Nanobody design against a Bacteroidota ATPase

The target is an ATPase from Bacteroidota, possibly a single domain of it: MIRSTPLALYNFLTTATGLSQWFAEDVDNEENTFYFTWGKQTDIAEMISTEDDDFIRYRWDYQDEDEYFEFRIEKGDITDDTVLFITDIVDEGDVESQKQLWDAQIKSLSKRIGAA

The starting nanobody, numbered sequentially along its chain, is: QVQLVESGGGSVQAGGSLRLSCAASGSTSSIVEMGWYRQAPGKQRELVAAIHSSGSIKYADFVKGRFTISRDNAKNTVYLQMNSLKPEDTAVYYCKAHALLLGEVIFLIIYWGQGTQVTVSS

Here is the predicted structure of the unmutated complex.
């Protein structure tokens, strides 16, 4: 559960400035091409956005066209809480390492949003 | 874990038919999609057909009604009936499954079969 507006969360998920606060150490972009840097390594992903704010997908440059990671933003029907769903498509051998990475990134996102 | 075992490949003459089978075992209740991909020599692996647990089916454009994907829920088995085979259908055919792992992050875990050779002679 995230205490933020959908628009504020959307900006953390879709902009180089927003992503650099939690997802990677440094982020830059040219239109829909995003460059994520950790230490000396830079990884490249394409943002595959839809027409609305419901979900955002990114695809690493090494992935097949049916692979991606996805953020989906929903609002609670009864409460005004914003809910973030994360879906990641991974090979079976990578599951545990990806869980650990996401755990750290989600903790960082929660702290950044809570501090705001 | 999920294991996929393919069968049914072989050699046929153009115009012939083959039926491929992919049996899933292990944590099969977590499977949300199964399908068939193929890779011809010198080409990238490409989708042939997929069936989602909802019943939705996708076919690649080149199938043109010649192939039919189906599922036997009782056996956790997916079939690819291939009719009117052409030499350009010659490839290794792979079974692929997406399995759901629920948690704070939702993972779709990819499993592949070993592949089965299909050879179509002119």
């Amino acid at each position: 559960m995230i205490r933020s507006t959908p628009l504020a969360l959307y900006n953390f998920l879709t902009t180089a400035t927003g992503l650099s606060q939690w997802f990677a150490e440094d982020v830059d972009n040219e239109e829909n091409t995003f460059y994520f840097t950790w230490g000396k390594q830079t990884d490249i992903a394409e943002m595959i956005s839809t027409e609305d704010d419901d979900f955002i997908r990114y695809r690493w440059d090494y992935q097949d066209e049916d692979e991606y990671f996805e953020f989906r933003i929903e609002k609670g029907d009864i409460t005004d809480d914003t809910v973030l769903f994360i879906t990641d498509i991974v090979d079976e051998g990578d599951v545990e390492s990806q869980k650990q990475l996401w755990d750290a990134q989600i903790k960082s996102l929660s702290k950044r949003i809570g501090a705001a | 874990q999920v294991q996929l075992v393919e069968s049914g490949g072989g050699s046929v003459q153009a115009g012939g038919s083959l039926r491929l089978s992919c049996a899933a075992s292990g944590s099969t209740s977590s499977i949300v999609e199964m399908g068939w991909y193929r890779q011809a020599p010198g080409k990238q692996r490409e989708l042939v057909a997929a069936i989602h647990s909802s019943g939705s089916i996708k076919y690649a454009d080149f199938v043109k009604g010649r192939f039919t994907i189906s599922r036997d829920n009782a056996k956790n088995t997916v079939y690819l009936q291939m009719n009117s085979l052409k030499p350009e259908d010659t490839a290794v055919y792979y079974c692929k499954a997406h399995a759901l792992l629920l948690g704070e992050v939702i993972f779709l875990i990819i499993y592949w079969g070993q592949g089965t050779q299909v050879t179509v002679s002119s």

Nothing here is measured at the bench; every structure and outcome is a computed prediction.

The first step changes the binder's CDR3 with I106E and L108D. Against the target, the pair makes for a worse predicted binder, with no reliable pose. The original residues pair through their backbones with the target strand from I86 to V90, and their side chains rest on its T87 and I89. Acids may be unwelcome near the target's D88, though either change could be responsible. The starting sequence remains the working design.

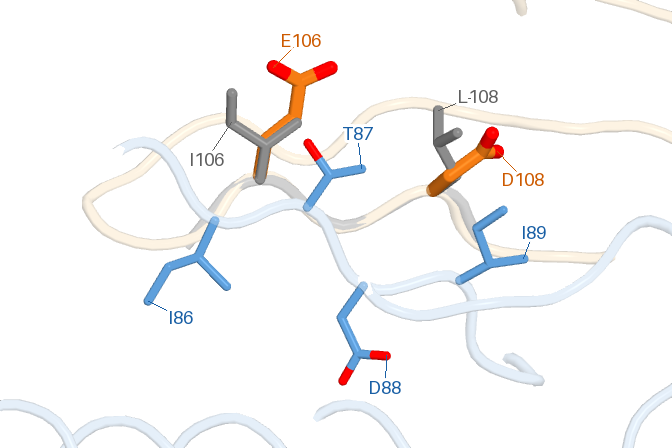
Binder changes I106E and L108D beside target I86, T87, D88 and I89, with old side chains in gray, new ones in orange and the target in blue. Dashes in these pictures mark polar contacts in a single prediction; the description keeps to bonds found in a majority of the models.

Under F107Q, also in CDR3, predicted binding is worse, and the placement becomes uncertain. The phenylalanine lies against the target's strand residues D88 and V90 and helix residues Q98, K99 and W102. A flexible, polar glutamine probably fills this space poorly.

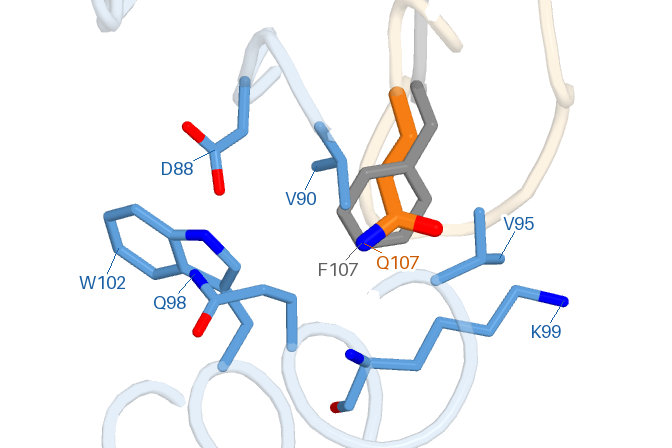
F107Q with target D88, V90, V95, Q98, K99 and W102.

Given K96L and I106L in CDR3, modelled binding drops, again without a dependable pose. K96L removes a salt bridge to the target's D66, while I106L reshapes the side chain over its T87. The lost charge is a plausible cause, but the effects are not separated.

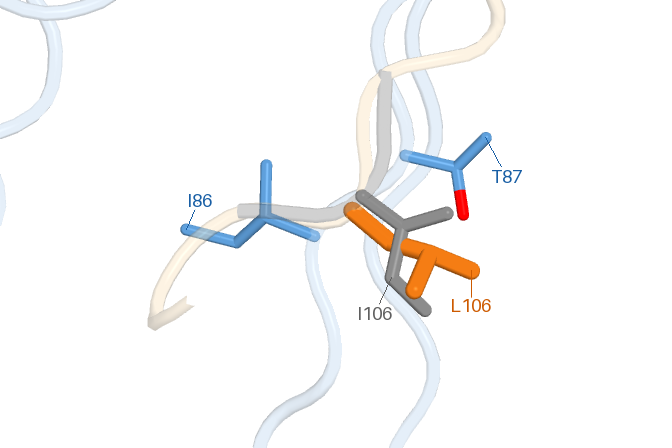
I106L beside target I86 and T87.

Farther along CDR3, I109T with I110A makes for a worse predicted binder that the model cannot place securely. I109 covers the target's E92 and V95, and I110 its E67, I89 and V90. Both replacements offer less nonpolar surface, which may loosen this end of the loop.

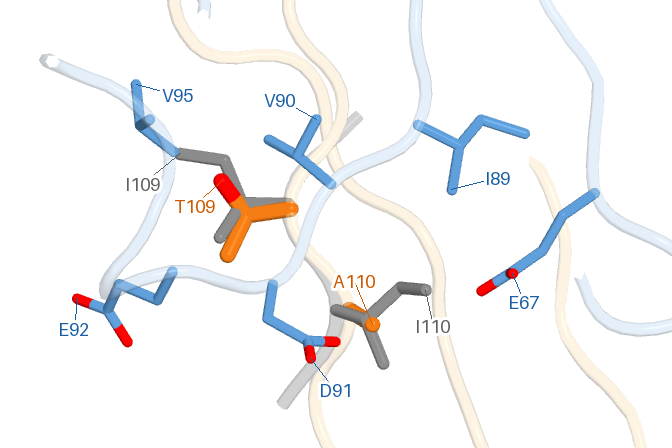
I109T and I110A with target E67, I89, V90, D91, E92 and V95.

Under E104M and I106K in CDR3, predicted binding is essentially unaffected. Methionine removes a negative charge near the target's D103 and touches the target's own I106. Lysine keeps the backbone hydrogen bonds to target I86 and D88 and still rests on T87, so binder position 106 apparently need not be hydrophobic. Neither change is kept.

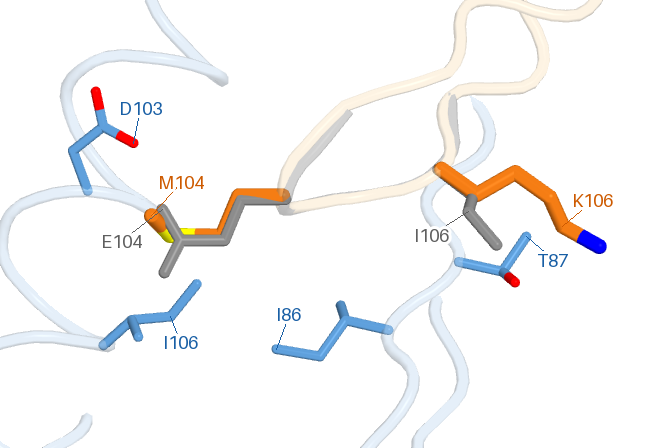
E104M and I106K with target I86, T87, D103 and I106.

Given I110T, computed binding stays about level. Threonine gives up isoleucine's packing but keeps the backbone bond to target V90 and adds a hydrogen bond to E67, while the binder's framework Y37 gains contact with target D64. The trade appears even, and isoleucine stays.

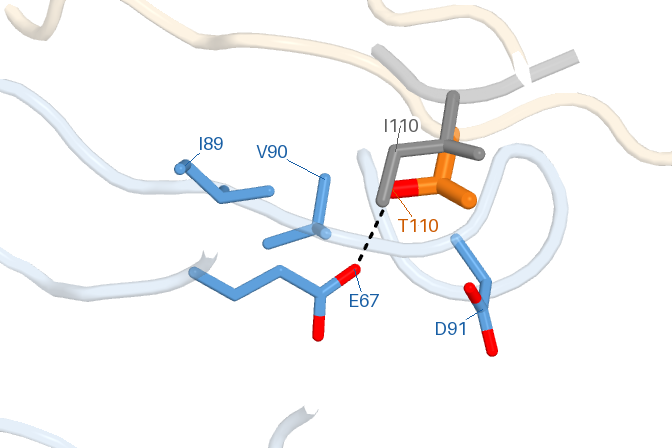
I110T with target E67, I89, V90 and D91.

I110G with Y111H, at the end of CDR3, makes for a worse predicted binder with no trustworthy pose. Glycine can neither pack like isoleucine nor hydrogen bond like threonine, and it may loosen the strand pairing. Histidine also replaces the larger ring that lies on target E92.

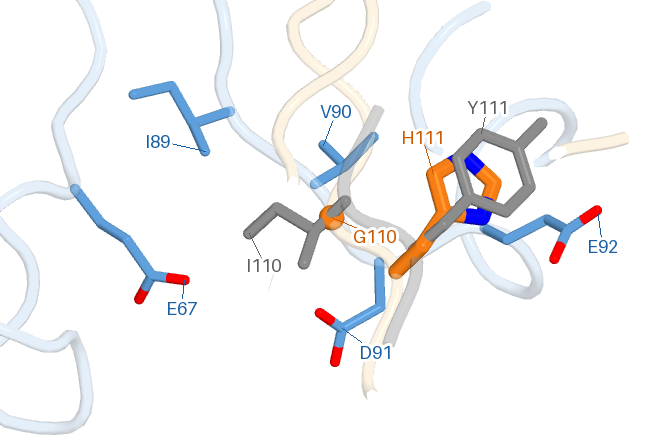
I110G and Y111H with target E67, I89, V90, D91 and E92.

Under H98F and V105I in CDR3, predicted binding is far better. Histidine only grazes target D66, whereas phenylalanine packs against D66, E67 and I89. In the binder's framework, Y37 gains packing with target D64 and D66, and L47 with E65. I105 meets the same target residues as valine, I86 and W102, so the new ring is the likelier source of the gain, though it is not tested alone. This variant becomes the working design.

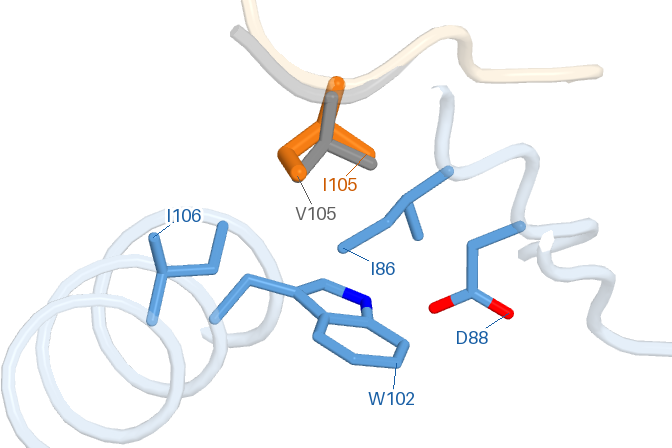
V105I with target I86, D88, W102 and I106.

Given F107V and Y111G, modelled binding drops sharply, and no convincing pose remains. Valine is probably too short to span the target's strand and helix as phenylalanine does, and glycine leaves its E92 uncovered. Either loss could matter.

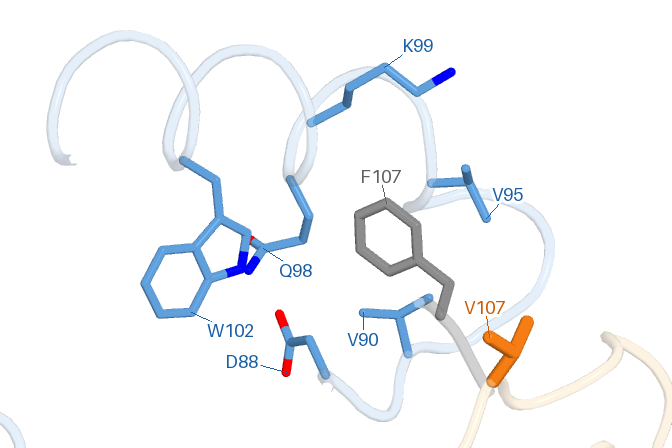
F107V, laid onto the earlier design's pose, with target D88, V90, V95, Q98, K99 and W102.

K96G with L108D makes for a far worse predicted binder, whose position is unresolved. In the working design, K96 forms salt bridges with target D64, D66 and E67, and L108 covers T87 and I89. Removing a positive charge and adding a negative one likely suits this acidic surface badly.

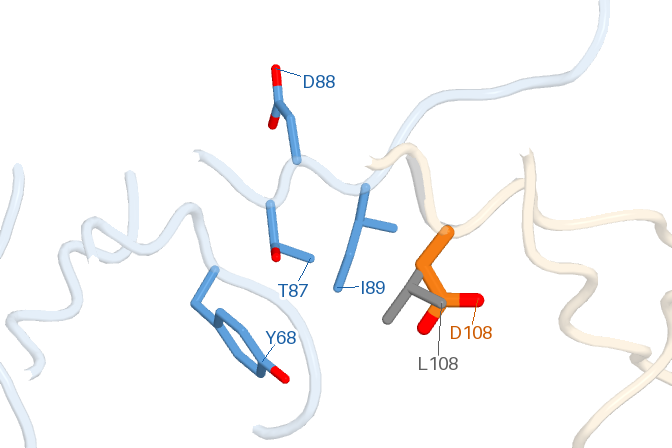
L108D with target Y68, T87, D88 and I89.

Under I109G alone, predicted binding is far worse, and the model finds no firm placement. Glycine removes the side chain lying on target E92 and V95 and makes the backbone more flexible between two strand-pairing residues. Both effects may contribute.

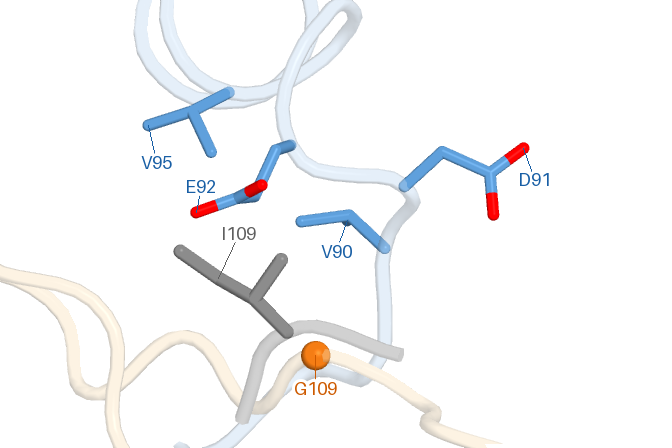
I109G with target V90, D91, E92 and V95.

Given F107Y, computed binding stays roughly level. Tyrosine retains target V90, K99 and W102 but loses D88, V95 and Q98, while binder I110 gains contact with target D91 and a backbone bond to E92. An aromatic ring seems to be what matters, and phenylalanine stays.

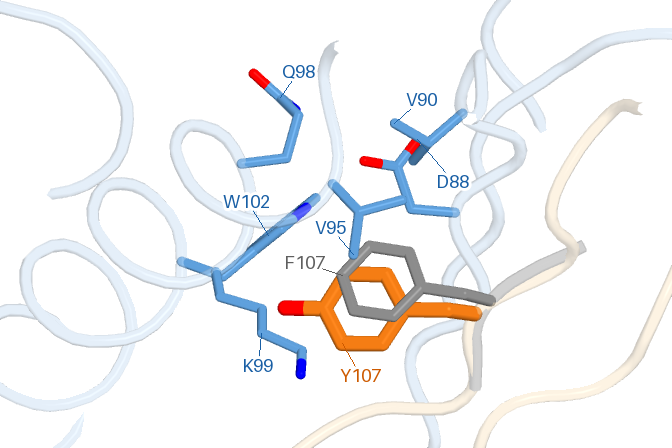
F107Y with target D88, V90, V95, Q98, K99 and W102.

I105V with I106N makes for a better predicted binder. The restored valine still touches target I86 and W102. Asparagine keeps the backbone bonds to I86 and D88 but no longer rests on T87. No new contact explains the gain. Both changes enter the working design, which now differs from the start by H98F and I106N.

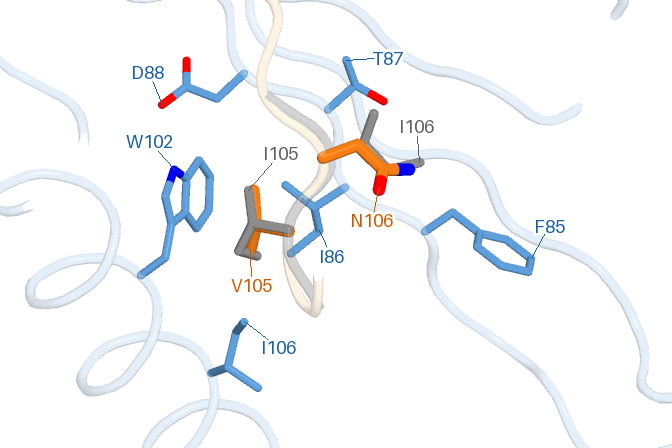
I105V and I106N with target F85, I86, T87, D88, W102 and I106.

Under L108F and I109R, predicted binding is far worse, with no credible pose. The ring may be too bulky for leucine's place on target T87 and I89. Arginine could in principle pair with target E92, but may be a poor substitute for isoleucine against V95.

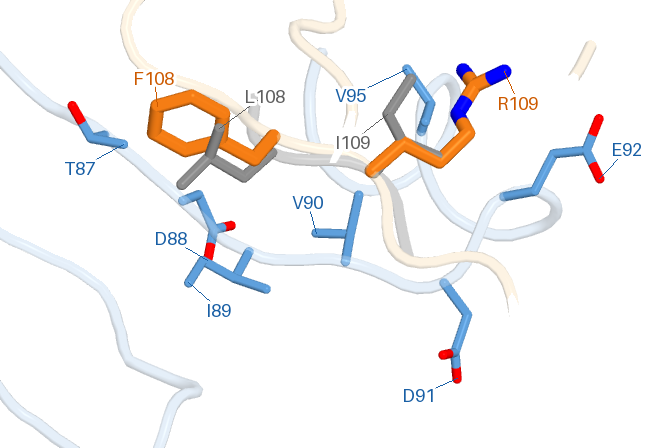
L108F and I109R, laid onto the earlier design's pose, with target T87, D88, I89, V90, D91, E92 and V95.

Given K96R and F107Q, modelled binding drops. Arginine keeps the salt bridge to target D66 but not those to D64 and E67. Glutamine touches target V90 and hydrogen bonds to the V95 backbone, but loses D88, Q98, K99 and W102. Binder Y37 and F98 also lose some packing, although I110 gains contact with target D91. F107Q is unfavorable alone, so arginine's share is unclear.

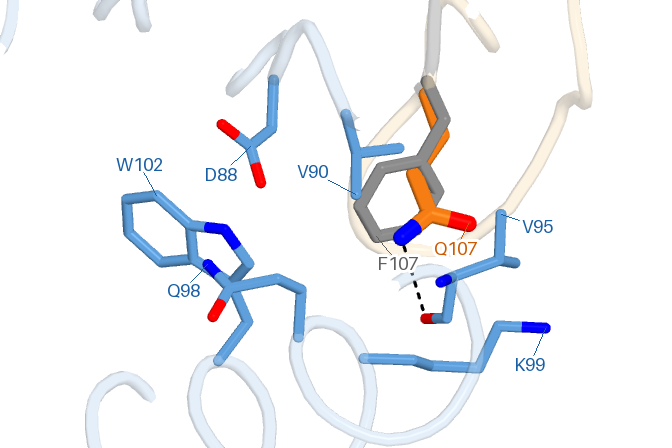
F107Q with target D88, V90, V95, Q98, K99 and W102.

L101N with N106D, both in CDR3, leaves predicted binding about unchanged. Leucine only brushes target V95 and K99, and asparagine only K99. Aspartate preserves the backbone bonds to target I86 and D88. Since an acid is tolerated at 106 here, L108D looks the likelier cause of the first step's decline. Neither new change is kept.

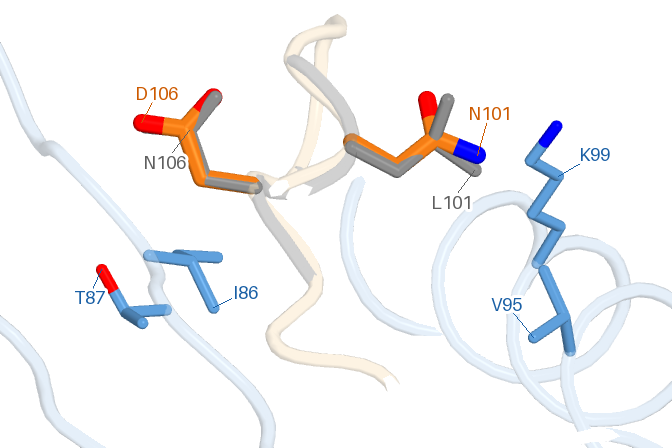
L101N and N106D with target I86, T87, V95 and K99.

Under V105T, predicted binding is worse. Threonine has nearly valine's shape and still touches target I86 and W102. The likely cost is placing a hydroxyl, in place of a methyl, against these nonpolar side chains.

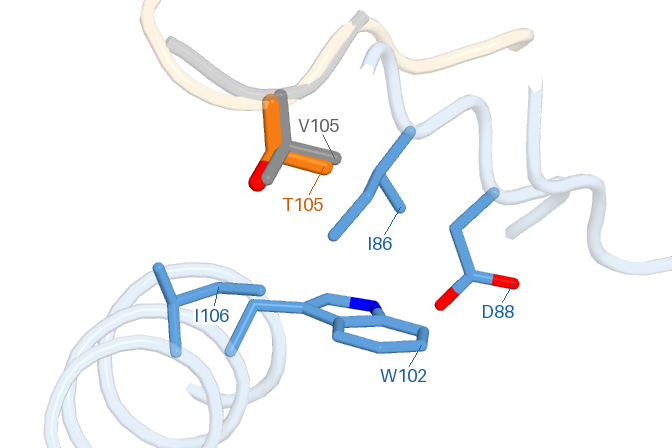
V105T with target I86, D88, W102 and I106.

Given F98L and N106I, computed binding drops steeply. Leucine scarcely reaches target I89 and loses D66 and E67, while binder Y37 and L47 lose their packing on target D66 and E65. I106 regains contact with target T87. Because isoleucine is also present in the much improved H98F variant, the missing ring is probably the main cause.

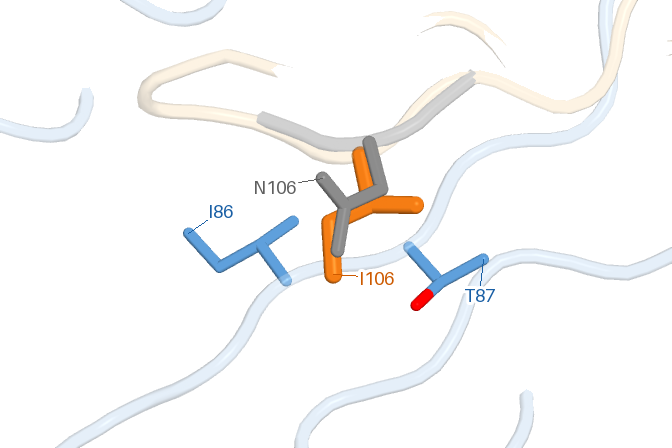
N106I beside target I86 and T87.

E33Y, in CDR1, makes for a better predicted binder. Glutamate puts a negative charge close to the target's D66. Tyrosine removes that likely repulsion, packs against D66 and hydrogen bonds to it. The change is kept.

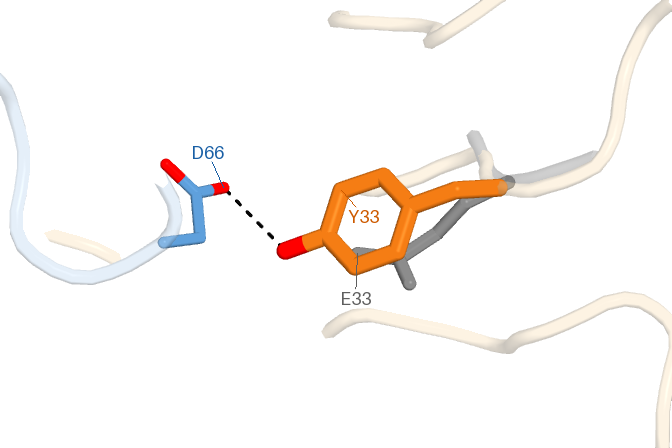
E33Y beside target D66.

The best design overall carries E33Y, H98F and I106N. It is predicted to bind far better than the start, with a confidently modelled interface: QVQLVESGGGSVQAGGSLRLSCAASGSTSSIVYMGWYRQAPGKQRELVAAIHSSGSIKYADFVKGRFTISRDNAKNTVYLQMNSLKPEDTAVYYCKAFALLLGEVNFLIIYWGQGTQVTVSS

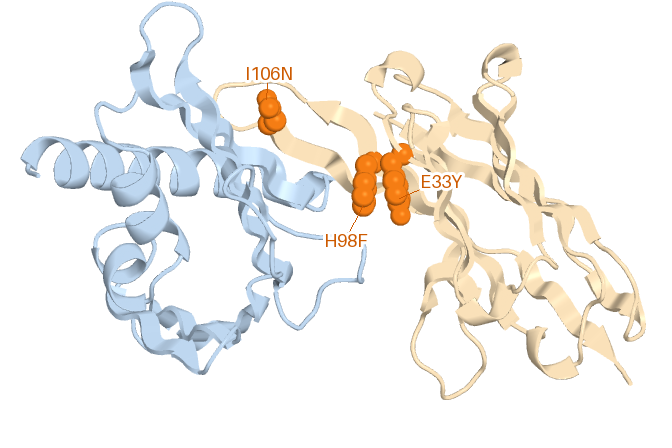
The final complex, with the target in pale blue, the binder in pale orange and side chains that differ from the start as orange spheres.

The predictions favor a CDR3 that pairs with the target's I86 to V90 strand through the backbones of binder residues 106, 108 and 110. Around this pairing they favor a small nonpolar side chain at 105, an aromatic ring at 107, leucine at 108 and isoleucine at 109. Position 110 accepts isoleucine or threonine. Position 106 tolerates polar and charged residues, with asparagine in the best design, and Y111 covers target E92.

At the target's acidic loop, D64 to E67, the models favor tyrosine at binder position 33, lysine at 96 and phenylalanine at 98. Framework Y37 and L47 support them, and R45 forms a salt bridge with target D64.

The predictions argue against an acid at binder position 33, a hydroxyl at 105, a nonaromatic residue at 107 and glycine at 109. On the weaker evidence of paired changes, they also disfavor replacing K96, F98 or Y111, putting an acid or a ring at 108, and shrinking 110 to alanine or glycine.